The target is a bacterial orphan protein.

Target sequence: MEMKDICPCVNLDCPNHGKCENCTSRHLNKGSLNYCAFYTVLPQLQEAVNASPESPAARKLAAMIETRLETYDKLMAKHGLTKQGQALLLKKVAGFSDY

Starting nanobody, numbered sequentially along the chain: QVQLVESGGGSVQPGGSLRLSCVVSGYTVSTYNNGWFRQVPGKGLEWVSGINRYILLPYYADSVKGRFTISQDNAKNTVYLQMNSLKPEDTAMYYCAATKSFLFSASSFDYWGKGTQVTVSS

Here is the predicted structure of the unmutated complex.
């Protein structure tokens, strides 16, 4: 089973899709989270903004998260992907490591 | 038009259980973050529970954690709140609400039901 077969990233046009070493290096150089990392921490981000939902910091963080999520929704629509399908792939990736 | 209709409220003794339902029309429940708020007379709205539309992860206020369970049934377009081990402090008007915002404050919710009363007393 190769990573390209279970890569959950919705940007199917990305030349690094399924190529985790290249994907990771690119995002480290950009200072950004790749798809897998973003969805891994999303539950903690939700708890963080809910702790003080009226604060300016929570509003700013929520807006940044929403922008990223809307971009992913558009990419899913472009490629005919579903949230249920990507959630299944995220579970498979989380179980992939032998470490 | 969007409509949220709560039901299942009522009176119970302390330690009892109730299941609230929120039947939604005008949008698909899976496309919104859905939540429950409650209001005690003389107090503001209190967030109780929500489901994140992106990963369908339930969230709870500390005061209800372990006692309440939020869920939704996409086929029935309905959101539920199972309330167990009810306390007099849970007495309130319960509202279901929906938002596309990641922020779960009352000001961020776009659609609201009319509420259903829950009364916990002997």
């Amino acid at each position: 089973m190769e990573m390209k077969d279970i890569c959950p990233c919705v940007n199917l046009d990305c030349p690094n899709h399924g190529k985790c070493e290249n994907c990771t290096s690119r995002h480290l150089n950009k200072g950004s989270l790749n798809y897998c990392a973003f969805y891994t921490v999303l539950p903690q981000l939700q708890e963080a903004v809910n702790a003080s939902p009226e604060s300016p910091a929570a509003r700013k963080l929520a807006a940044m998260i929403e922008t990223r999520l809307e971009t992913y929704d558009k990419l899913m629509a472009k490629h005919g992907l579903t949230k249920q399908g990507q959630a299944l792939l995220l579970k498979k990736v989380a179980g992939f490591s032998d470490y | 038009q969007v409509q949220l209709v709560e039901s299942g409220g009522g009176s119970v003794q302390p330690g009892g259980s109730l299941r609230l339902s929120c039947v939604v029309s005008g949008y698909t429940v899976s496309t919104y973050n859905n939540g429950w708020f409650r209001q005690v007379p003389g107090k503001g709205l209190e967030w109780v529970s929500g489901i994140n539309r992106y990963i369908l992860l339930p969230y709870y206020a500390d005061s209800v954690k372990g006692r309440f369970t939020i869920s939704q049934d996409n086929a029935k377009n309905t959101v539920y709140l199972q309330m167990n081990s009810l306390k007099p402090e849970d007495t309130a008007m319960y509202y279901c609400a929906a938002t596309k915002s990641f922020l779960f404050s009352a000001s961020s919710f776009d659609y609201w039901g009319k509420g259903t009363q829950v009364t916990v007393s002997s």

The structures and outcomes described here all come from prediction, and none was measured.

## Trial 1

With N52->H/Y54->I/F102->S/F104->H, the nanobody ranked far lower than the starting design. No reliable pose emerged. The binder's F102 had nestled among target L42, L45, V49, A62, I65 and L69, a greasy patch that serine could hardly cover. The mutations also put at risk N52's hydrogen bond to target Q46 and the packing of Y54 and F104, so the cause could not be narrowed down.

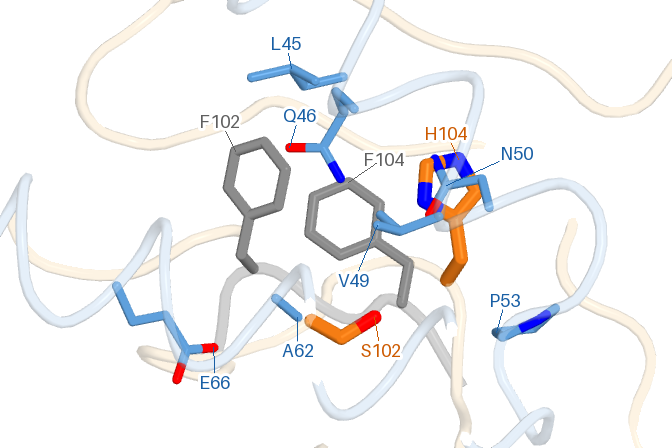
F102->S and F104->H laid onto the earlier pose near target L45, Q46, V49 and N50, with old side chains gray, new ones orange and target residues blue. These views use one predicted model apiece and draw its polar contacts as dashes; some don't hold up in repeat predictions, and the text doesn't count them.

## Trial 2

S101->D/F102->Y also ranked far below the starting design. The binder could not be placed with confidence. Its S101 had hydrogen-bonded to target E66, which an aspartate would be expected to repel, while tyrosine brought a hydroxyl to the largely nonpolar site of F102. Either could have been responsible.

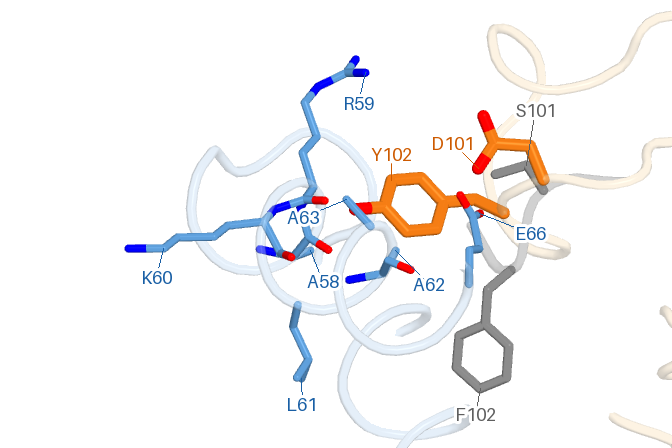
F102->Y and S101->D laid onto the earlier pose, with target R59, A62, A63 and E66.

## Trial 3

The single mutation L103->Y ranked lower, and the starting design stayed in place. In CDR3, leucine had rested against target V49, P53, A58, R59 and A62. Tyrosine gave no dependable pose, perhaps because its long, rigid ring did not fit that surface.

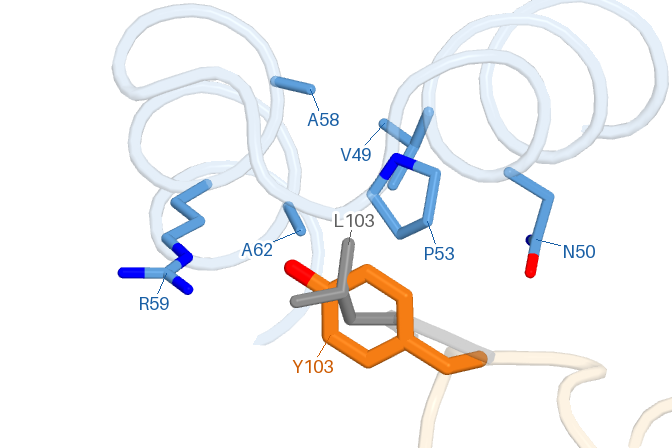
L103->Y beside target V49, P53, A58, R59 and A62.

## Trial 4

L57->R improved the modelled interface and became the working design. The arginine only grazed target P43, where leucine had packed, but its CDR2 neighbours adjusted. Binder Y54 gained a hydrogen bond to target D73, Y59 gained one to the backbone of target P43, and I55 traded target Y39 for Q46. The benefit therefore seemed indirect.

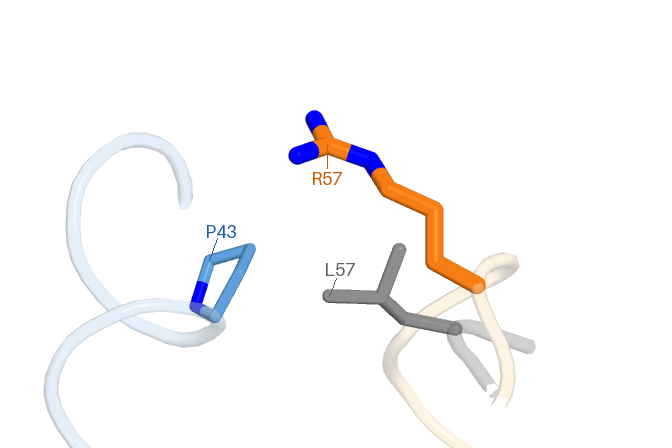
L57->R next to target P43.

## Trial 5

After I55->L, the modelled interface deteriorated, and isoleucine was kept. Leucine still touched target L42 and P43 but no longer Q46, and binder Y59 lost its hydrogen bond to the P43 backbone. Since the two residues are isomers, shape was the likely issue, with isoleucine's branch near the backbone fitting this helix better.

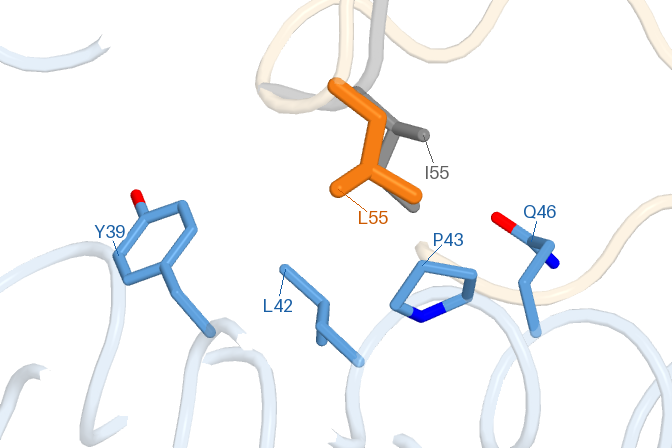
I55->L against target Y39, L42, P43 and Q46.

## Trial 6

Y59->F/F102->L ranked below the working design. Without its hydroxyl, binder residue 59 could not hydrogen-bond to the target P43 backbone, and it packed only on Q46. Binder L102 kept backbone hydrogen bonds to target Q46 and E66 and added one to N50, but fell short of L42, L45, V49 and A62. Binder Y54 also let go of its bond to target D73. These losses apparently outweighed the new backbone contacts.

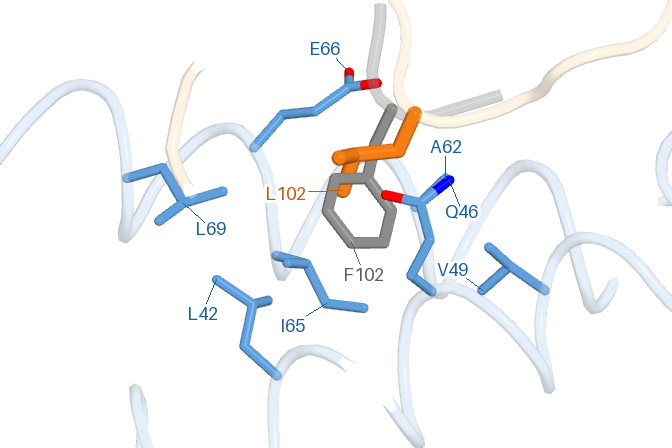
F102->L among target L42, Q46, V49, A62, I65, E66 and L69.

## Trial 7

The pair N52->V/Y59->T ranked far lower. The prediction offered no convincing pose. Valine cannot reproduce the side-chain hydrogen bonding of binder N52, which had engaged target Q46, and threonine was probably too short to lie across target P43, Q46 and E47 as Y59 had.

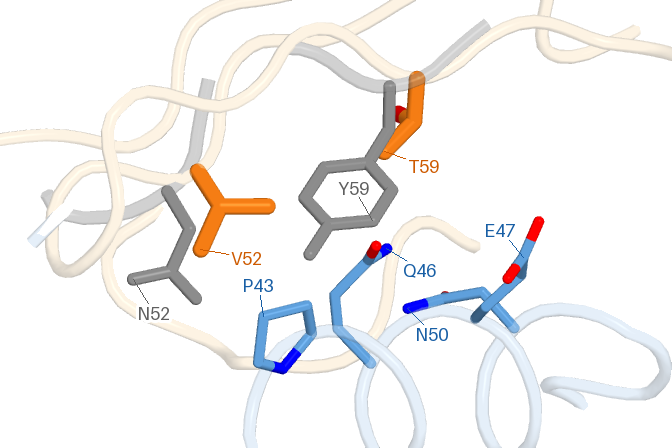
Y59->T and N52->V near target P43, Q46, E47 and N50.

## Trial 8

Y54->V/Y59->M/L103->S/S105->N fell far down the ranking. Its placement on the target was uncertain. CDR2 gave up the ring that had met target L69 and D73, along with the one over P43, Q46 and E47. CDR3 lost a leucine from a mostly nonpolar surface and the serine that had bonded to target E54. No single loss could be blamed.

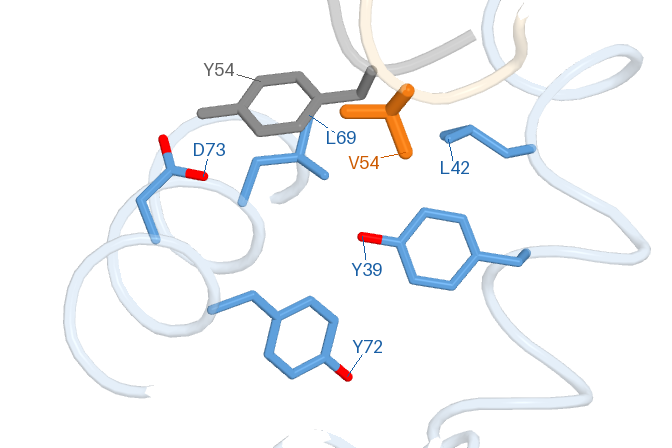
Y54->V with target Y39, L42, L69, Y72 and D73.

## Trial 9

For N52->L/S105->W, the ranking was again far lower. There was no trustworthy pose to inspect. Both binder positions had held small polar residues, with N52 hydrogen-bonded to target Q46 and S105 to target E54. Leucine has no polar group to offer, and tryptophan may have crowded target P53 and E54.

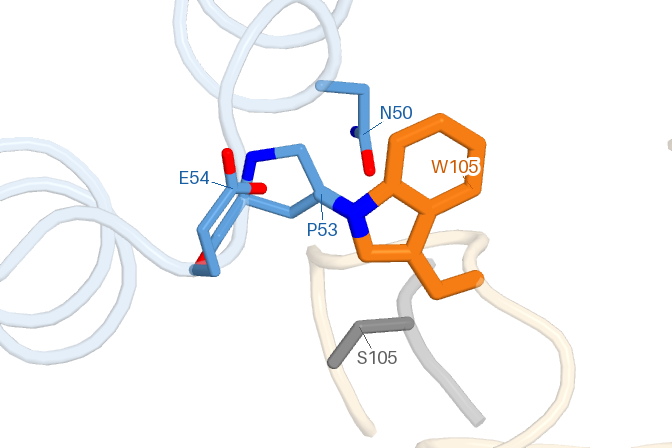
S105->W beside target N50, P53 and E54.

## Trial 10

The modelled interface deteriorated with F102->L/A106->W. As in trial 6, binder L102 held its backbone hydrogen bonds but covered less of the hydrophobic patch. The tryptophan found no stable partner, whereas alanine had at least brushed target E54, and binder Y59 lost its bond to the target P43 backbone. The added bulk seemed to offer nothing in return for the lost phenyl ring.

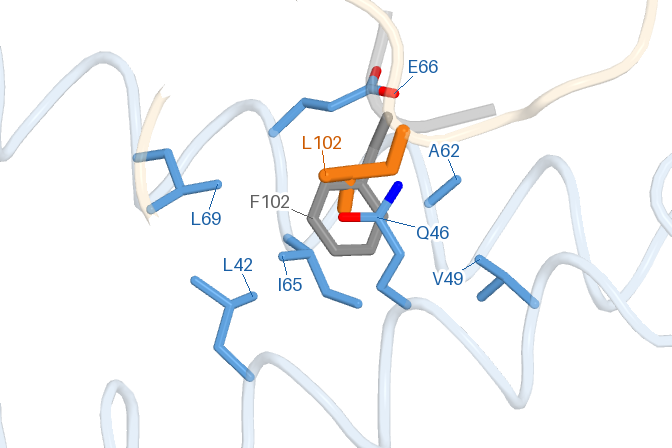
F102->L with target L42, Q46, V49, A62, I65, E66 and L69.

## Trial 11

R53->Y/Y59->F/F102->L/S105->T ranked higher, and all four mutations passed into the working design. Binder R53 had been held only by a backbone hydrogen bond to target K83. Tyrosine kept this, packed against target L69, D73 and K83, and hydrogen-bonded to D73. Its neighbour Y54 left D73, bonding instead to target Y35 and packing on M76. Binder F59 still covered target P43, Q46 and E47, L102 made reduced contact as before, and T105 preserved serine's contacts with target P53 and E54.

Because Y59->F/F102->L alone had ranked lower, the gain presumably depended on the mutation at 53, the one at 105, or both. The new contacts pointed to Y53, though it was not tested by itself.

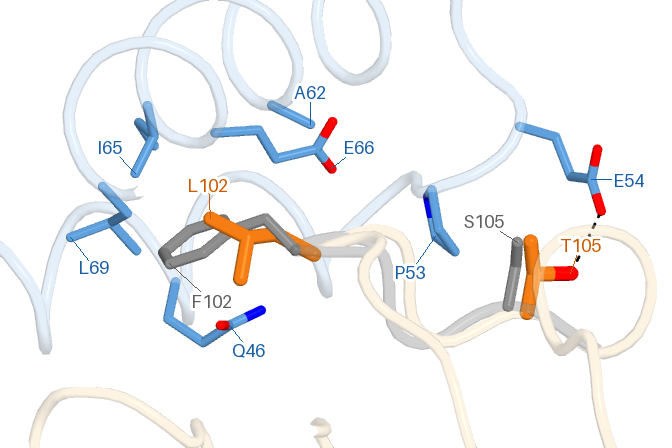
F102->L and S105->T with target Q46, P53, E54, I65 and E66.

## Trial 12

N52->R/S101->H ranked far below the new working design. No pose was predicted with confidence. Binder N52 and S101 had made short-reach hydrogen bonds to target Q46 and E66, respectively. Both replacements can donate hydrogen bonds too, so their size or geometry may have been the obstacle.

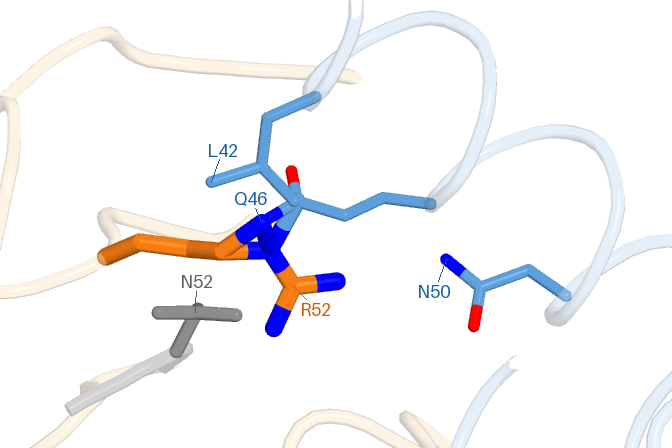
N52->R near target L42, Q46 and N50.

## Trial 13

With K100->P/L102->S, the modelled interface deteriorated sharply. The binder shifted on the target. Its S102 only skimmed target Q46 and L69, without leucine's backbone hydrogen bonds or packing on I65 and E66, and N52 lost its bond to Q46. New contacts elsewhere, such as binder W47 on target N50, did not compensate. Binder K100 had scarcely touched the target, but proline may have distorted CDR3 just as serine removed its hydrophobic support.

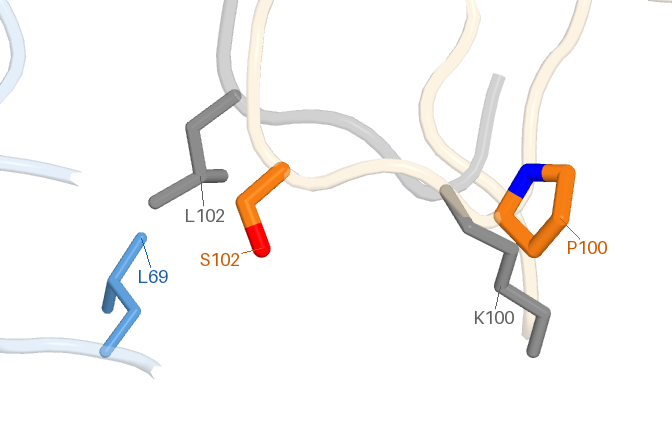
L102->S and K100->P near target L69, with the old binder laid onto the new pose.

## Trial 14

R57->E/S101->R ranked higher and was carried forward as the working design. Binder R101 packed on target E66 and formed a salt bridge where serine had made a hydrogen bond. Binder E57 rested on target P43, as arginine had by then, despite the reversed charge. Binder L102 lost its packing on target Q46, and F104 its packing on N50. The salt bridge was the most plausible source of the gain, although the two mutations were not separated.

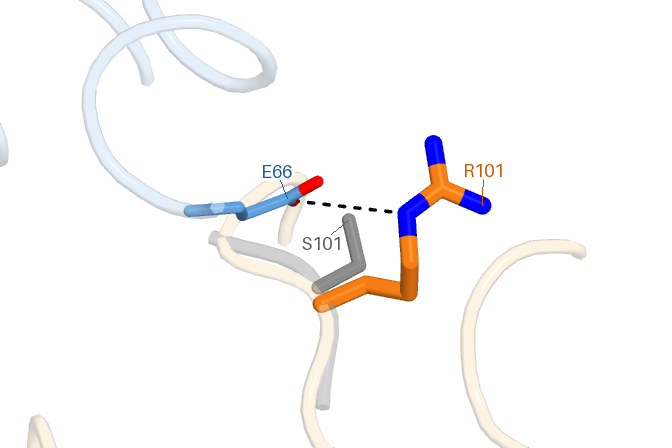
S101->R next to target E66.

## Trial 15

S30->E/I55->Y/K100->N/L102->T ranked far lower. The model did not settle on a credible pose. Binder S30 had bonded to target K83 through backbone, and K100 was peripheral. The likelier culprits were a bulky tyrosine where I55 had fitted against target Y39, L42 and P43, and a smaller, more polar threonine where L102 had met target I65 and E66.

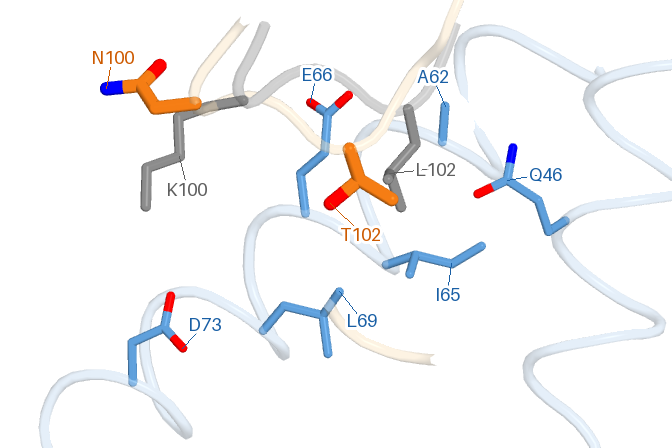
L102->T and K100->N laid onto the earlier pose, with target Q46, I65, E66 and D73.

## Trial 16

N52->G/F104->L made the modelled interface deteriorate steeply. Binder G52 had no lasting target contact, so the hydrogen bond to Q46 was gone. Binder residue 104 moved from target Q46 to N50, where it packed and made a backbone hydrogen bond. Further away, binder Y53 lost target L69, Y54 its bond to Y35, and S30 its bond to K83. This suggested that N52 helped to seat CDR2, though the leucine may have contributed.

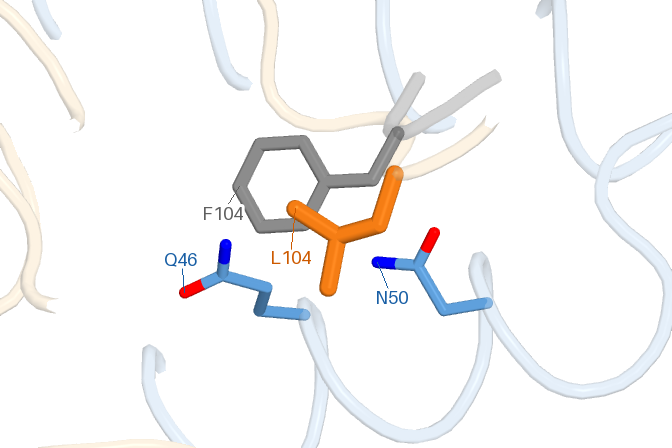
F104->L beside target Q46 and N50.

## What the target wants

The best design overall came from trial 14. It carried R53->Y/L57->E/Y59->F/S101->R/F102->L/S105->T and ranked far higher than the start, with a confidently predicted interface.

Final sequence: QVQLVESGGGSVQPGGSLRLSCVVSGYTVSTYNNGWFRQVPGKGLEWVSGINYYILEPFYADSVKGRFTISQDNAKNTVYLQMNSLKPEDTAMYYCAATKRLLFTASSFDYWGKGTQVTVSS

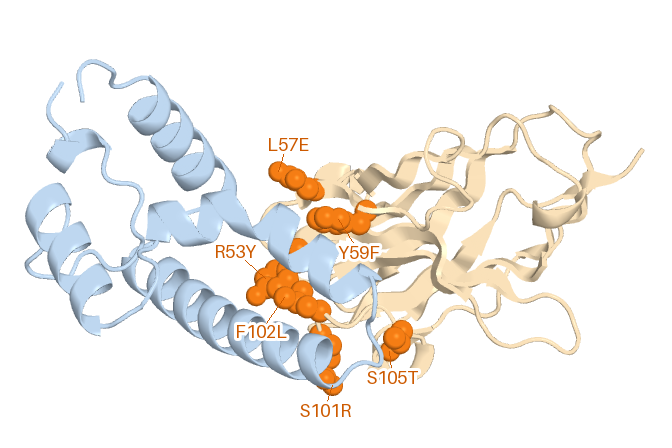
The final complex, with the target pale blue, the binder pale orange and side chains that differ from the start as orange spheres.

The predictions favor a binder that lays CDR2 and CDR3 across the target's helices, combining close nonpolar packing with well-placed polar groups. In CDR2, that means asparagine at 52 for target Q46: every variant replacing it ranked far lower, although each carried other mutations. Tyrosines at 53 and 54 suit the surface around target Y35, L69, D73 and M76. Isoleucine at 55 fits target Y39, L42 and P43, and an aromatic ring at 59 covers P43, Q46 and E47. Position 57 accepted either charge.

In CDR3, the models favor arginine at 101 opposite target E66, and a hydrophobic residue at 102 beside I65, with backbone hydrogen bonds to Q46 and E66. Phenylalanine filled that site more fully, and leucine ranked higher only alongside the mutations at 53, 59 and 105. Leucine at 103 suits target A58, R59 and A62, phenylalanine at 104 rests on Q46, and a small serine or threonine at 105 fits by P53.

The clearest things to avoid are leucine at 55 and tyrosine at 103, each of which ranked lower alone. On the weaker evidence of combined mutations, the predictions also disfavor polar residues at 102, an acid at 101, proline at 100 and tryptophan at 105 or 106.